# Mutations in a minibinder against an alphaproteobacterial endonuclease

The target is an endonuclease from Alphaproteobacteria: MYKQLFLIAAATAAVASATVATSAEARQRGRVVSVQGSGGRGYVKQRSVSRQPGSTSINRSLQTNNGRGYNSNRSANWGDGSYNGGRTTTLNDGTSFGRSTTATNNGDGTASYASTRTRRDGTSTSVSGTVNRDPY

The starting minibinder is: DKLLEAAIKQGLEELDDFMYIMKYYEIPMDYEIAKKYMIKLVKLQAAGDKKGIKALKKEMAKVVGPIDADLFFDYFVDSDD

A model of the two together, with the target as the first chain:
Amino acid sequence: MYKQLFLIAAATAAVASATVATSAEARQRGRVVSVQGSGGRGYVKQRSVSRQPGSTSINRSLQTNNGRGYNSNRSANWGDGSYNGGRTTTLNDGTSFGRSTTATNNGDGTASYASTRTRRDGTSTSVSGTVNRDPY
Amino acid sequence: DKLLEAAIKQGLEELDDFMYIMKYYEIPMDYEIAKKYMIKLVKLQAAGDKKGIKALKKEMAKVVGPIDADLFFDYFVDSDD
Repeated sequence: MYKQLFLIAAATAAVASATVATSAEARQRGRVVSVQGSGGRGYVKQRSVSRQPGSTSINRSLQTNNGRGYNSNRSANWGDGSYNGGRTTTLNDGTSFGRSTTATNNGDGTASYASTRTRRDGTSTSVSGTVNRDPY
Repeated sequence: DKLLEAAIKQGLEELDDFMYIMKYYEIPMDYEIAKKYMIKLVKLQAAGDKKGIKALKKEMAKVVGPIDADLFFDYFVDSDD
């Protein structure tokens, strides 16, 4: 059931984490890593992962030595024949962009989806449709 | 198939956002190289091939350097590591 919804979500959500979580404990993990490059260039990255049955949320930040950086959240929720997920990224200068996708198993061998991309200039594009789950 | 083609198209749209981030950091990356690796990454993610994704990162690091490959894979790959 959820395998096809994850394939649809991957197709419309630009390869968000599509693997079905099979281990069902709620978990939260955080990590901070510093990377230093030549010439004093480097960055600090932070990641926080929260997983539980039917839900994944991953928050990231990356900050460079010159004060530029981003924060990003990717999340997915699924269950009862549906999927809702997406990603939102915000740069330190306030620029924001992302995508949101829903998919629903219709129960008749088809699935419906809707996906909205929000661009850096604030405009949005939406696509929607219905696909057959049988590619044959 | 059509779902894989749609996933590649959307991956390239997200790559455009990533290329903007790299330009914002003043770390230029060649678009044609990034596109090649983005397409490969999308296919591996659709297949659930975690070992292939790790190998692809090592391959990309040989072409663009380990820092740039780390920035690319950190942005696009969701992992606990």

All structures and effects on binding described here are computed, and none has been tested by experiment.

## Step 1: glutamate 14 to alanine, isoleucine 21 to phenylalanine, aspartate 78 to serine

After these three mutations, the binder is predicted to hold the target far more loosely than does the parent sequence, meaning the best design so far. In the parent, binder Ile21 rests against target Tyr70, Leu91 and Phe97, binder Asp78 forms salt bridges with target Arg60 and Arg74, and binder Glu14 makes only marginal contact. The variant cannot be placed reliably on the target, so the cause remains open, and it is discarded.

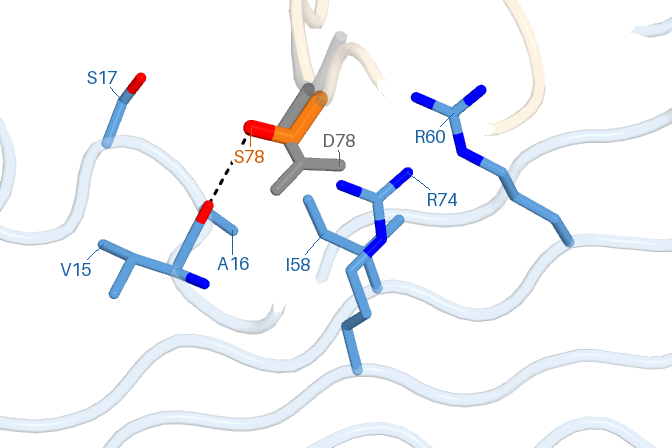
Aspartate 78 to serine near target Ser17, Ile58, Arg60 and Arg74, with the old side chain gray, the new one orange and target residues blue. In every panel, a dashed line is a polar contact in that particular model; the text follows the consensus of the predictions, so the two can differ.

## Step 2: glutamate 14 to leucine, tyrosine 75 to proline, aspartate 81 to glutamate

Modeling this combination suggests poorer binding, and the parent sequence stays. Binder Tyr75 lies against target Tyr70 and Arg87 and hydrogen-bonds to target Thr89, whereas proline keeps only a backbone bond to Arg87. Binder Leu14 gains contact with target Ala14, but binder Glu81 loses the backbone bond to target Arg31. Replacing an aromatic ring with a helix-breaking residue is a plausible cause, though not an isolated one.

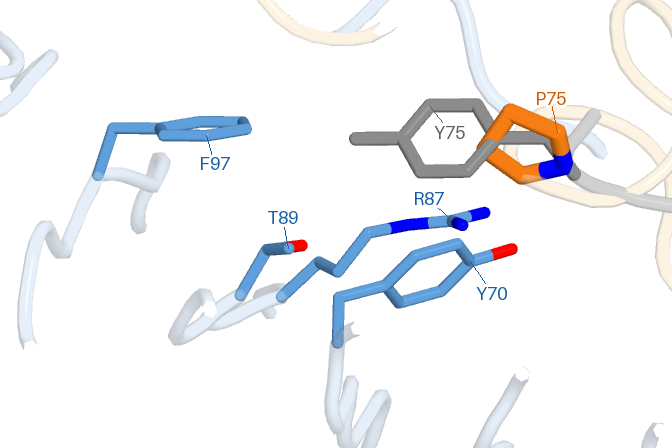
Tyrosine 75 to proline near target Tyr70, Arg87, Thr89 and Phe97.

## Step 3: aspartate 17 to tyrosine

Aspartate 17 to tyrosine yields a looser predicted binder and is not retained. The aspartate pairs with target Arg117 and Arg120. Tyrosine preserves contact with target Phe97 and hydrogen-bonds to target Arg117 and the Thr118 backbone, but both salt bridges vanish, and binder Asp16 also releases Arg120. Neutral contacts apparently do not compensate for negative charge here.

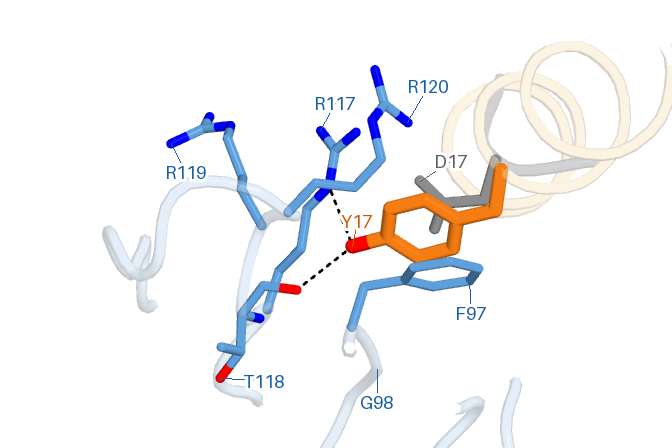
Aspartate 17 to tyrosine near target Phe97, Arg117, Thr118 and Arg120.

## Step 4: alanine 7 to tryptophan, aspartate 78 to tyrosine

Set against the parent sequence, this double mutant is predicted to be a weaker binder, and it is dropped. Binder Trp7 covers target Ala10 and Ala11 but lacks alanine's backbone bond to Ala11. Binder Tyr78 still touches target Ile58, yet cannot form the salt bridges to target Arg60 and Arg74. The lost charge may outweigh the added surface, although either mutation could be responsible.

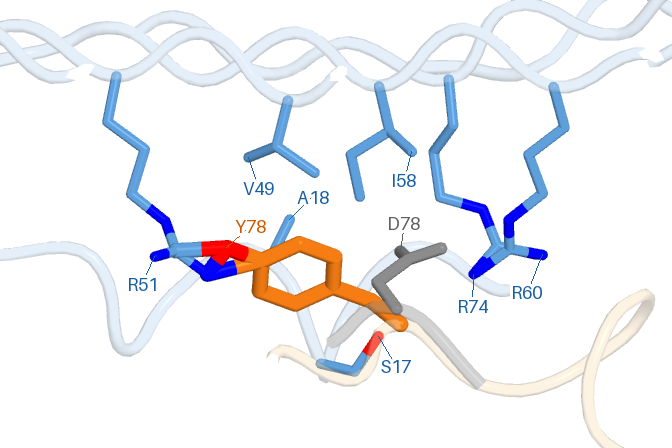
Aspartate 78 to tyrosine near target Ser17, Ile58, Arg60 and Arg74.

## Step 5: aspartate 16 to glutamine

Put simply, aspartate 16 to glutamine is expected to make the binder stick less tightly, so aspartate stays. Its salt bridge and backbone hydrogen bond to target Arg120 give way to a glancing contact. Since nothing else is mutated, the result suggests that this site needs a carboxylate more than polarity alone.

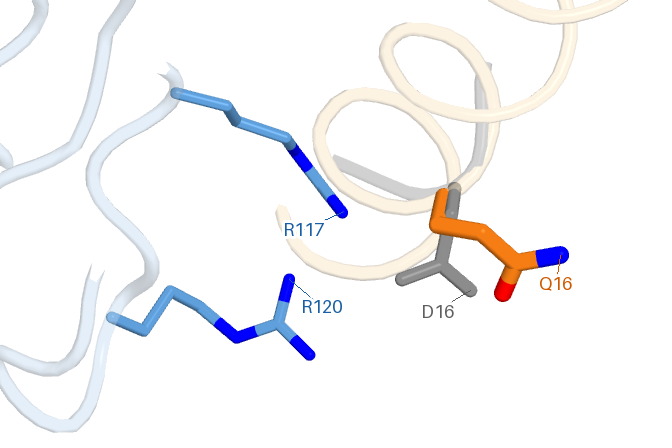
Aspartate 16 to glutamine near target Arg117 and Arg120.

## Step 6: serine 79 to threonine

Serine 79 to threonine essentially leaves predicted binding as it was, and the parent sequence is kept. Both residues bond to target Arg47 through the backbone of the binder's terminal loop, which probably explains why an extra methyl group matters little.

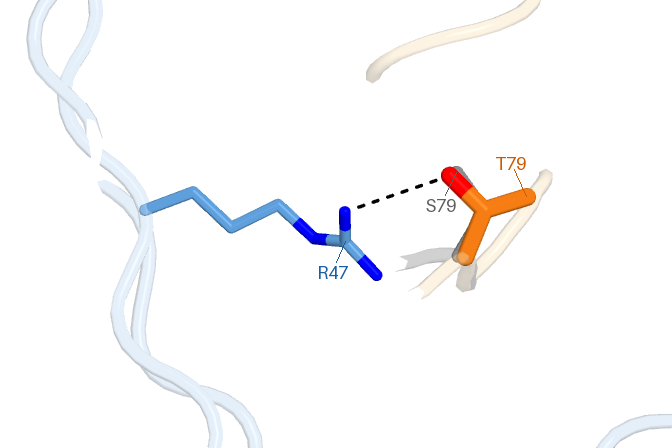
Serine 79 to threonine near target Arg47.

## Step 7: tyrosine 20 to arginine, glutamate 26 to aspartate

After these two mutations, the modeled binder holds the target more loosely than the parent sequence does, and neither is kept. Binder Tyr20 lies against target Leu91 and Arg120. Arginine gives up Leu91 and brings positive charge close to Arg120, while binder Asp16 and Asp17 lose their salt bridges to that residue. Binder Asp26 preserves the bridge to target Arg68, making position 20 the likelier source of the loss.

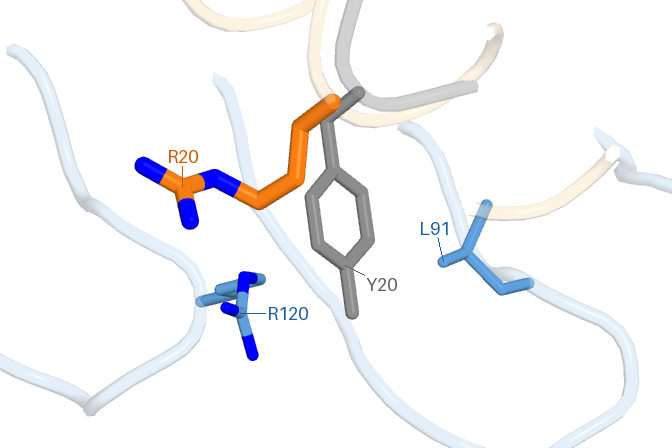
Tyrosine 20 to arginine near target Leu91 and Arg120.

## Step 8: aspartate 16 to glycine, glutamine 45 to asparagine, aspartate 70 to valine

The calculation for these mutations suggests poorer binding, and they are set aside. Binder Asn45 touches target Val15 just as glutamine does. However, binder Gly16 scarcely reaches target Arg120, and binder Val70 forfeits both a salt bridge to target Lys45 and a hydrogen bond to target Tyr43. Removing two paired acids is a reasonable explanation, consistent with step 5.

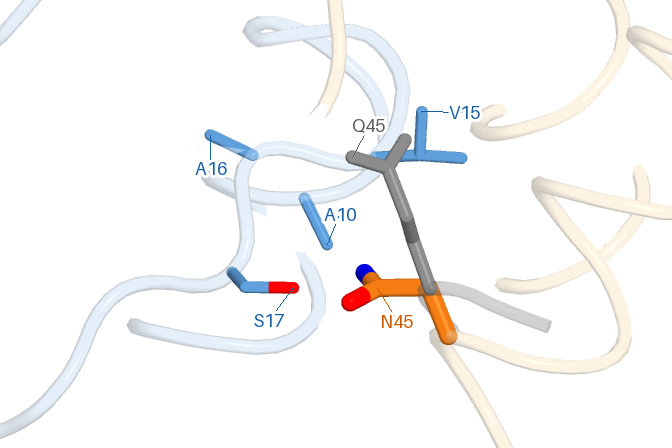
Glutamine 45 to asparagine near target Ala10, Val15, Ala16 and Ser17.

## Step 9: alanine 6 to isoleucine, glycine 48 to alanine, aspartate 70 to histidine

Applied together, these mutations yield a looser predicted binder and are rejected. Binder positions 6 and 48 have little or no target contact before or after. Binder His70 trades the salt bridge to target Lys45 for a hydrogen bond and packing, and loses the bond to target Tyr43. Neighboring binder Leu71 leaves target Leu62. This again points toward aspartate at position 70, without isolating it.

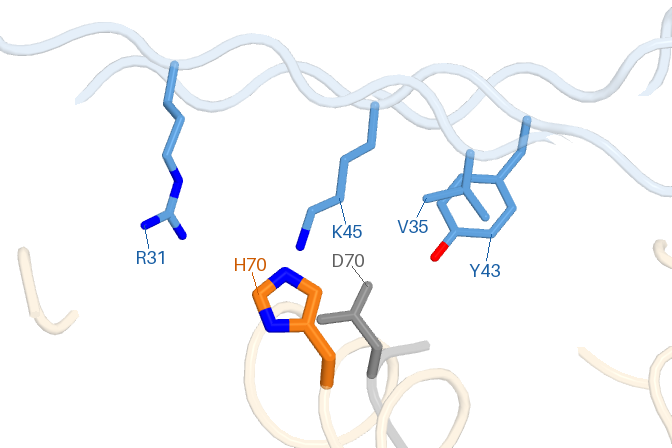
Aspartate 70 to histidine near target Arg31, Val35, Tyr43 and Lys45.

## Step 10: methionine 38 to lysine, aspartate 68 to asparagine

Compared with the parent sequence, this variant is predicted to be a stronger binder, and it becomes the new parent. Neither position, in binder helices 2 and 4 respectively, makes lasting contact with the target before or after. Elsewhere, binder Glu14 gains a salt bridge to target Arg74, binder Gln10 meets target Ala13, and binder Asp74 adds a backbone bond to target Arg47, although binder Asp16 loses one to target Arg120. The benefit appears indirect, and the contacts do not reveal which mutation produces it.

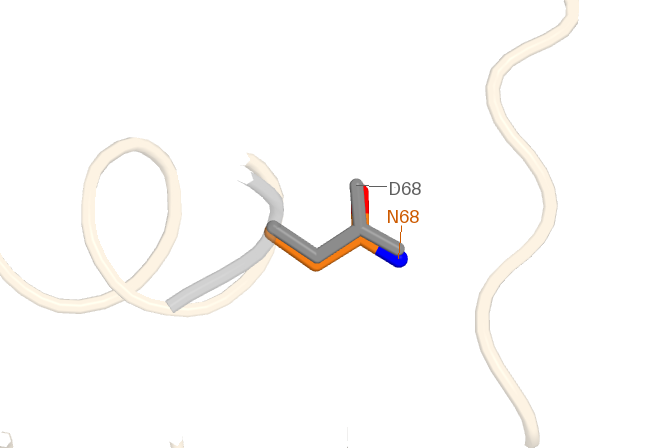
Aspartate 68 to asparagine, with no target residue near enough to be drawn.

## Step 11: glutamine 10 to asparagine, aspartate 74 to asparagine, aspartate 78 to histidine

In short, these mutations are expected to make the binder stick less tightly, and they are not carried forward. The shorter binder Asn10 only grazes target Thr12 and Arg99. Binder Asn74 loses salt bridges to target Lys45 and Arg47, and binder His78 loses those to target Arg60 and Arg74. New hydrogen bonds form to target Tyr70, Arg74 and Arg87, but seem a poor substitute for charge pairing on so basic a surface.

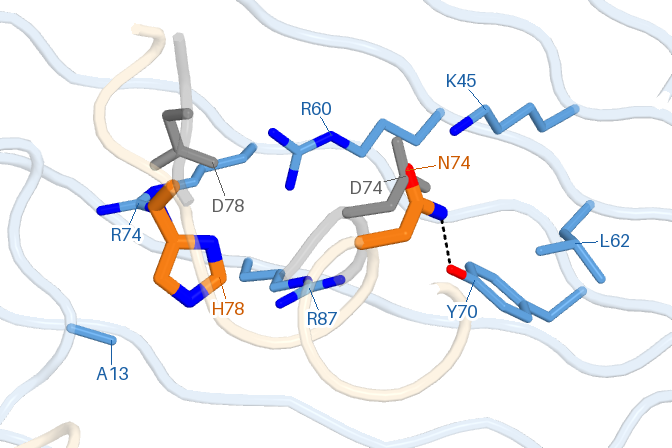
Aspartate 78 to histidine and aspartate 74 to asparagine near target Lys45, Arg60, Tyr70, Arg74 and Arg87.

## Step 12: glutamine 10 to arginine, glutamate 26 to alanine, alanine 46 to methionine

The net effect of these mutations is to boost predicted binding, and all three enter the parent sequence. Binder Arg10 retains contact with target Thr12 and Arg99 and reaches target Ala14 and Val127, despite sharing the charge of Arg99. Binder Ala26 gives up the salt bridge to target Arg68, while binder Met46, like alanine, only brushes target Leu7. Backbone bonds also appear from binder Asp16 to target Arg120 and from binder Tyr75 to target Arg60. These gains may offset the electrostatic costs, but no single mutation can be credited.

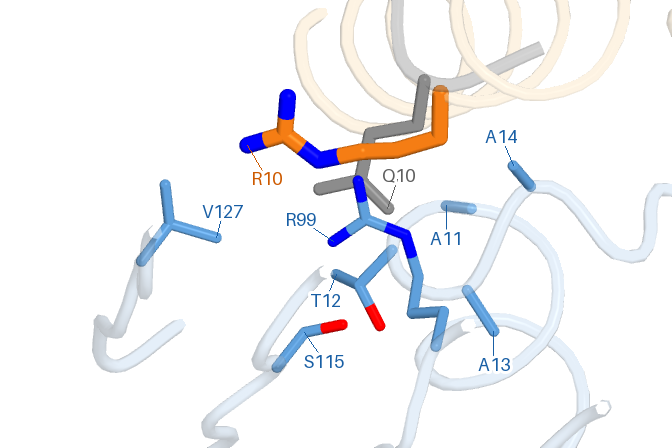
Glutamine 10 to arginine near target Thr12, Ala14, Arg99 and Val127.

## Step 13: alanine 7 to tryptophan, tyrosine 75 to leucine

After this pair of mutations, the binder is predicted to hold on far more loosely than the parent sequence, which is retained. Binder Trp7 reaches target Leu7 but again loses the backbone bond to target Ala11. Binder Leu75 lacks tyrosine's packing against target Tyr70 and Arg87 and its hydrogen bond to target Thr89. The binder shifts, separating its Glu14 from target Arg74. Added bulk at position 7 and the missing ring at position 75 may both contribute.

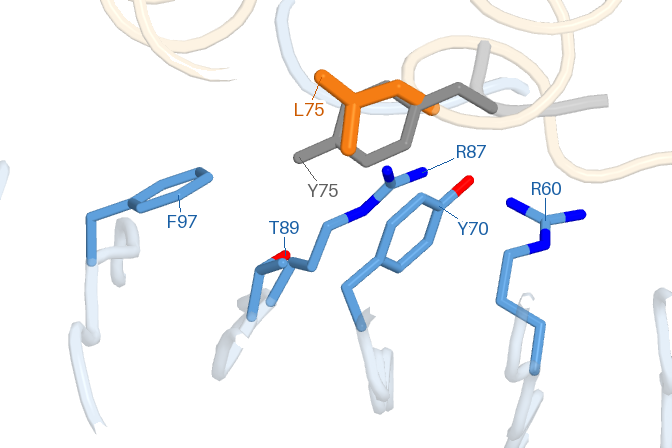
Tyrosine 75 to leucine near target Arg60, Tyr70, Arg87 and Thr89.

## Step 14: aspartate 17 to leucine, aspartate 70 to tryptophan

Evaluating these mutations in the model suggests poorer binding, and both are dropped. The aspartates anchor two binder helices, position 17 to target Arg117 and Arg120 and position 70 to target Lys45. Without them the binder sits differently, with its Leu17 on target Trp78 and its Trp70 on target Thr101 and Ser115. The charge pairs may therefore help to set its orientation.

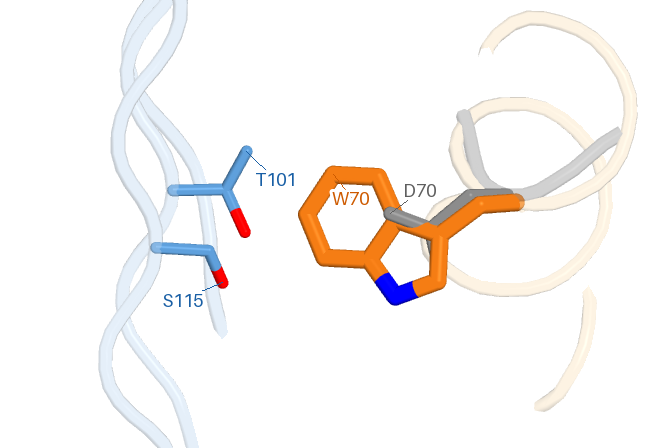
Aspartate 70 to tryptophan near target Thr101 and Ser115, with the old binder superimposed on the new placement.

## Step 15: glutamate 13 to arginine, aspartate 17 to glutamate, glycine 48 to proline

Introduced together, these mutations yield a far looser predicted binder, and the parent sequence stands. No dependable complex emerges, so only the old contacts offer clues. Binder Glu13 pairs with target Arg99 and lies against target Arg117, where arginine could be repelled. Lengthening binder Asp17 could disturb its salt bridges, and proline could strain the binder loop at position 48.

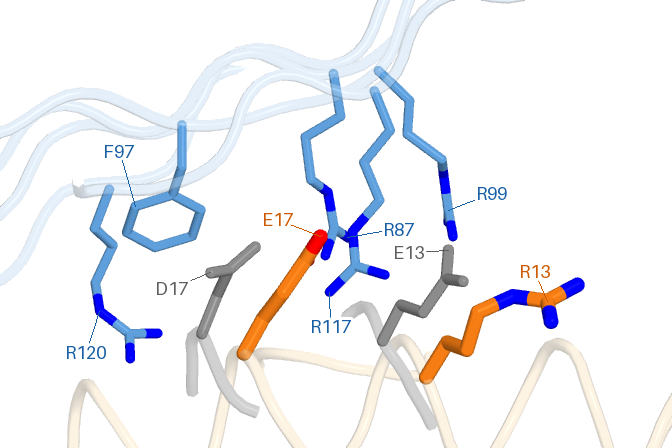
Aspartate 17 to glutamate and glutamate 13 to arginine near target Phe97, Arg99, Arg117 and Arg120.

## Step 16: tyrosine 25 to leucine

The tyrosine 25 to leucine variant is a stronger predicted binder than the parent sequence and replaces it. At the end of binder helix 1, tyrosine contacts target Arg68 and Gly69, whereas leucine contacts target Arg68 and Leu62. A better aliphatic fit against Leu62 may explain the gain, even though some contacts lapse elsewhere, including that of binder Ile21 with target Leu91.

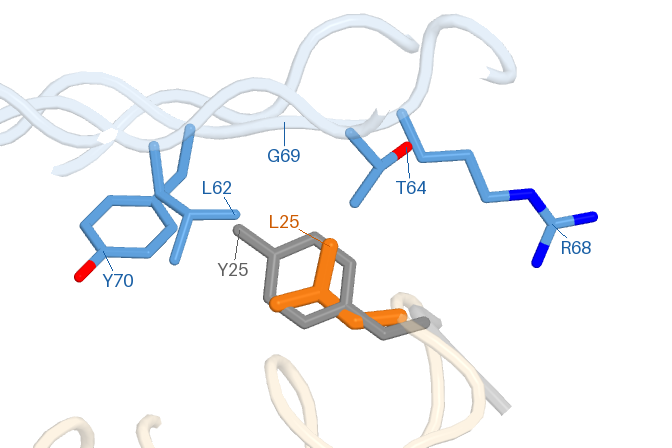
Tyrosine 25 to leucine near target Leu62, Thr64, Arg68, Gly69 and Tyr70.

## The resulting design and the target's preferences

The best design overall is: DKLLEAAIKRGLEELDDFMYIMKYLAIPMDYEIAKKYKIKLVKLQMAGDKKGIKALKKEMAKVVGPINADLFFDYFVDSDD

It carries the six mutations from steps 10, 12 and 16 and is predicted to bind far better than the starting minibinder.

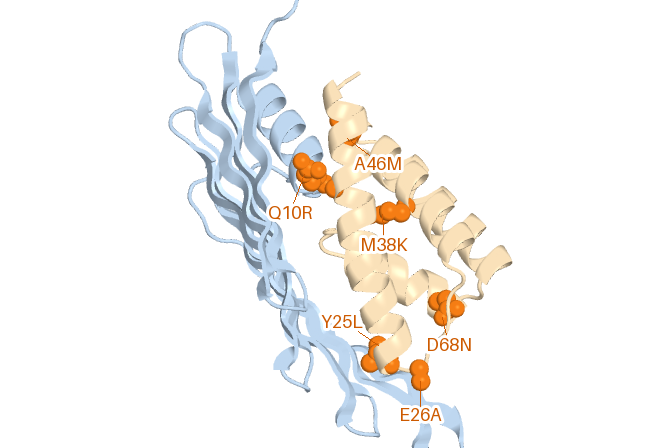
The final complex, with the target pale blue, the binder pale orange and side chains that differ from the start as orange spheres.

The predictions favor a binder that presents acids to the target's basic residues. On helix 1, binder Glu13 pairs with target Arg99, binder Glu14 with target Arg74 and Arg87, and binder Asp16 and Asp17 with target Arg120. On helix 4 and the following loop, binder Asp70, Asp74 and Asp78 engage target Lys45, Arg47, Arg60 and Arg74. Single mutations support Asp16 and Asp17 directly, while the evidence for the others comes from combinations.

Around these charges, the models favor small alanine at binder position 7, tyrosines at 20 and 75, and aliphatic side chains at 21 and 25, with only leucine 25 tested alone. They disfavor neutralizing the central acids, and variants with arginine at binder position 13 or 20 fare poorly. The charge preference is nevertheless local, since the best predicted design places its Arg10 beside target Arg99 and does without the acids at binder positions 26 and 68.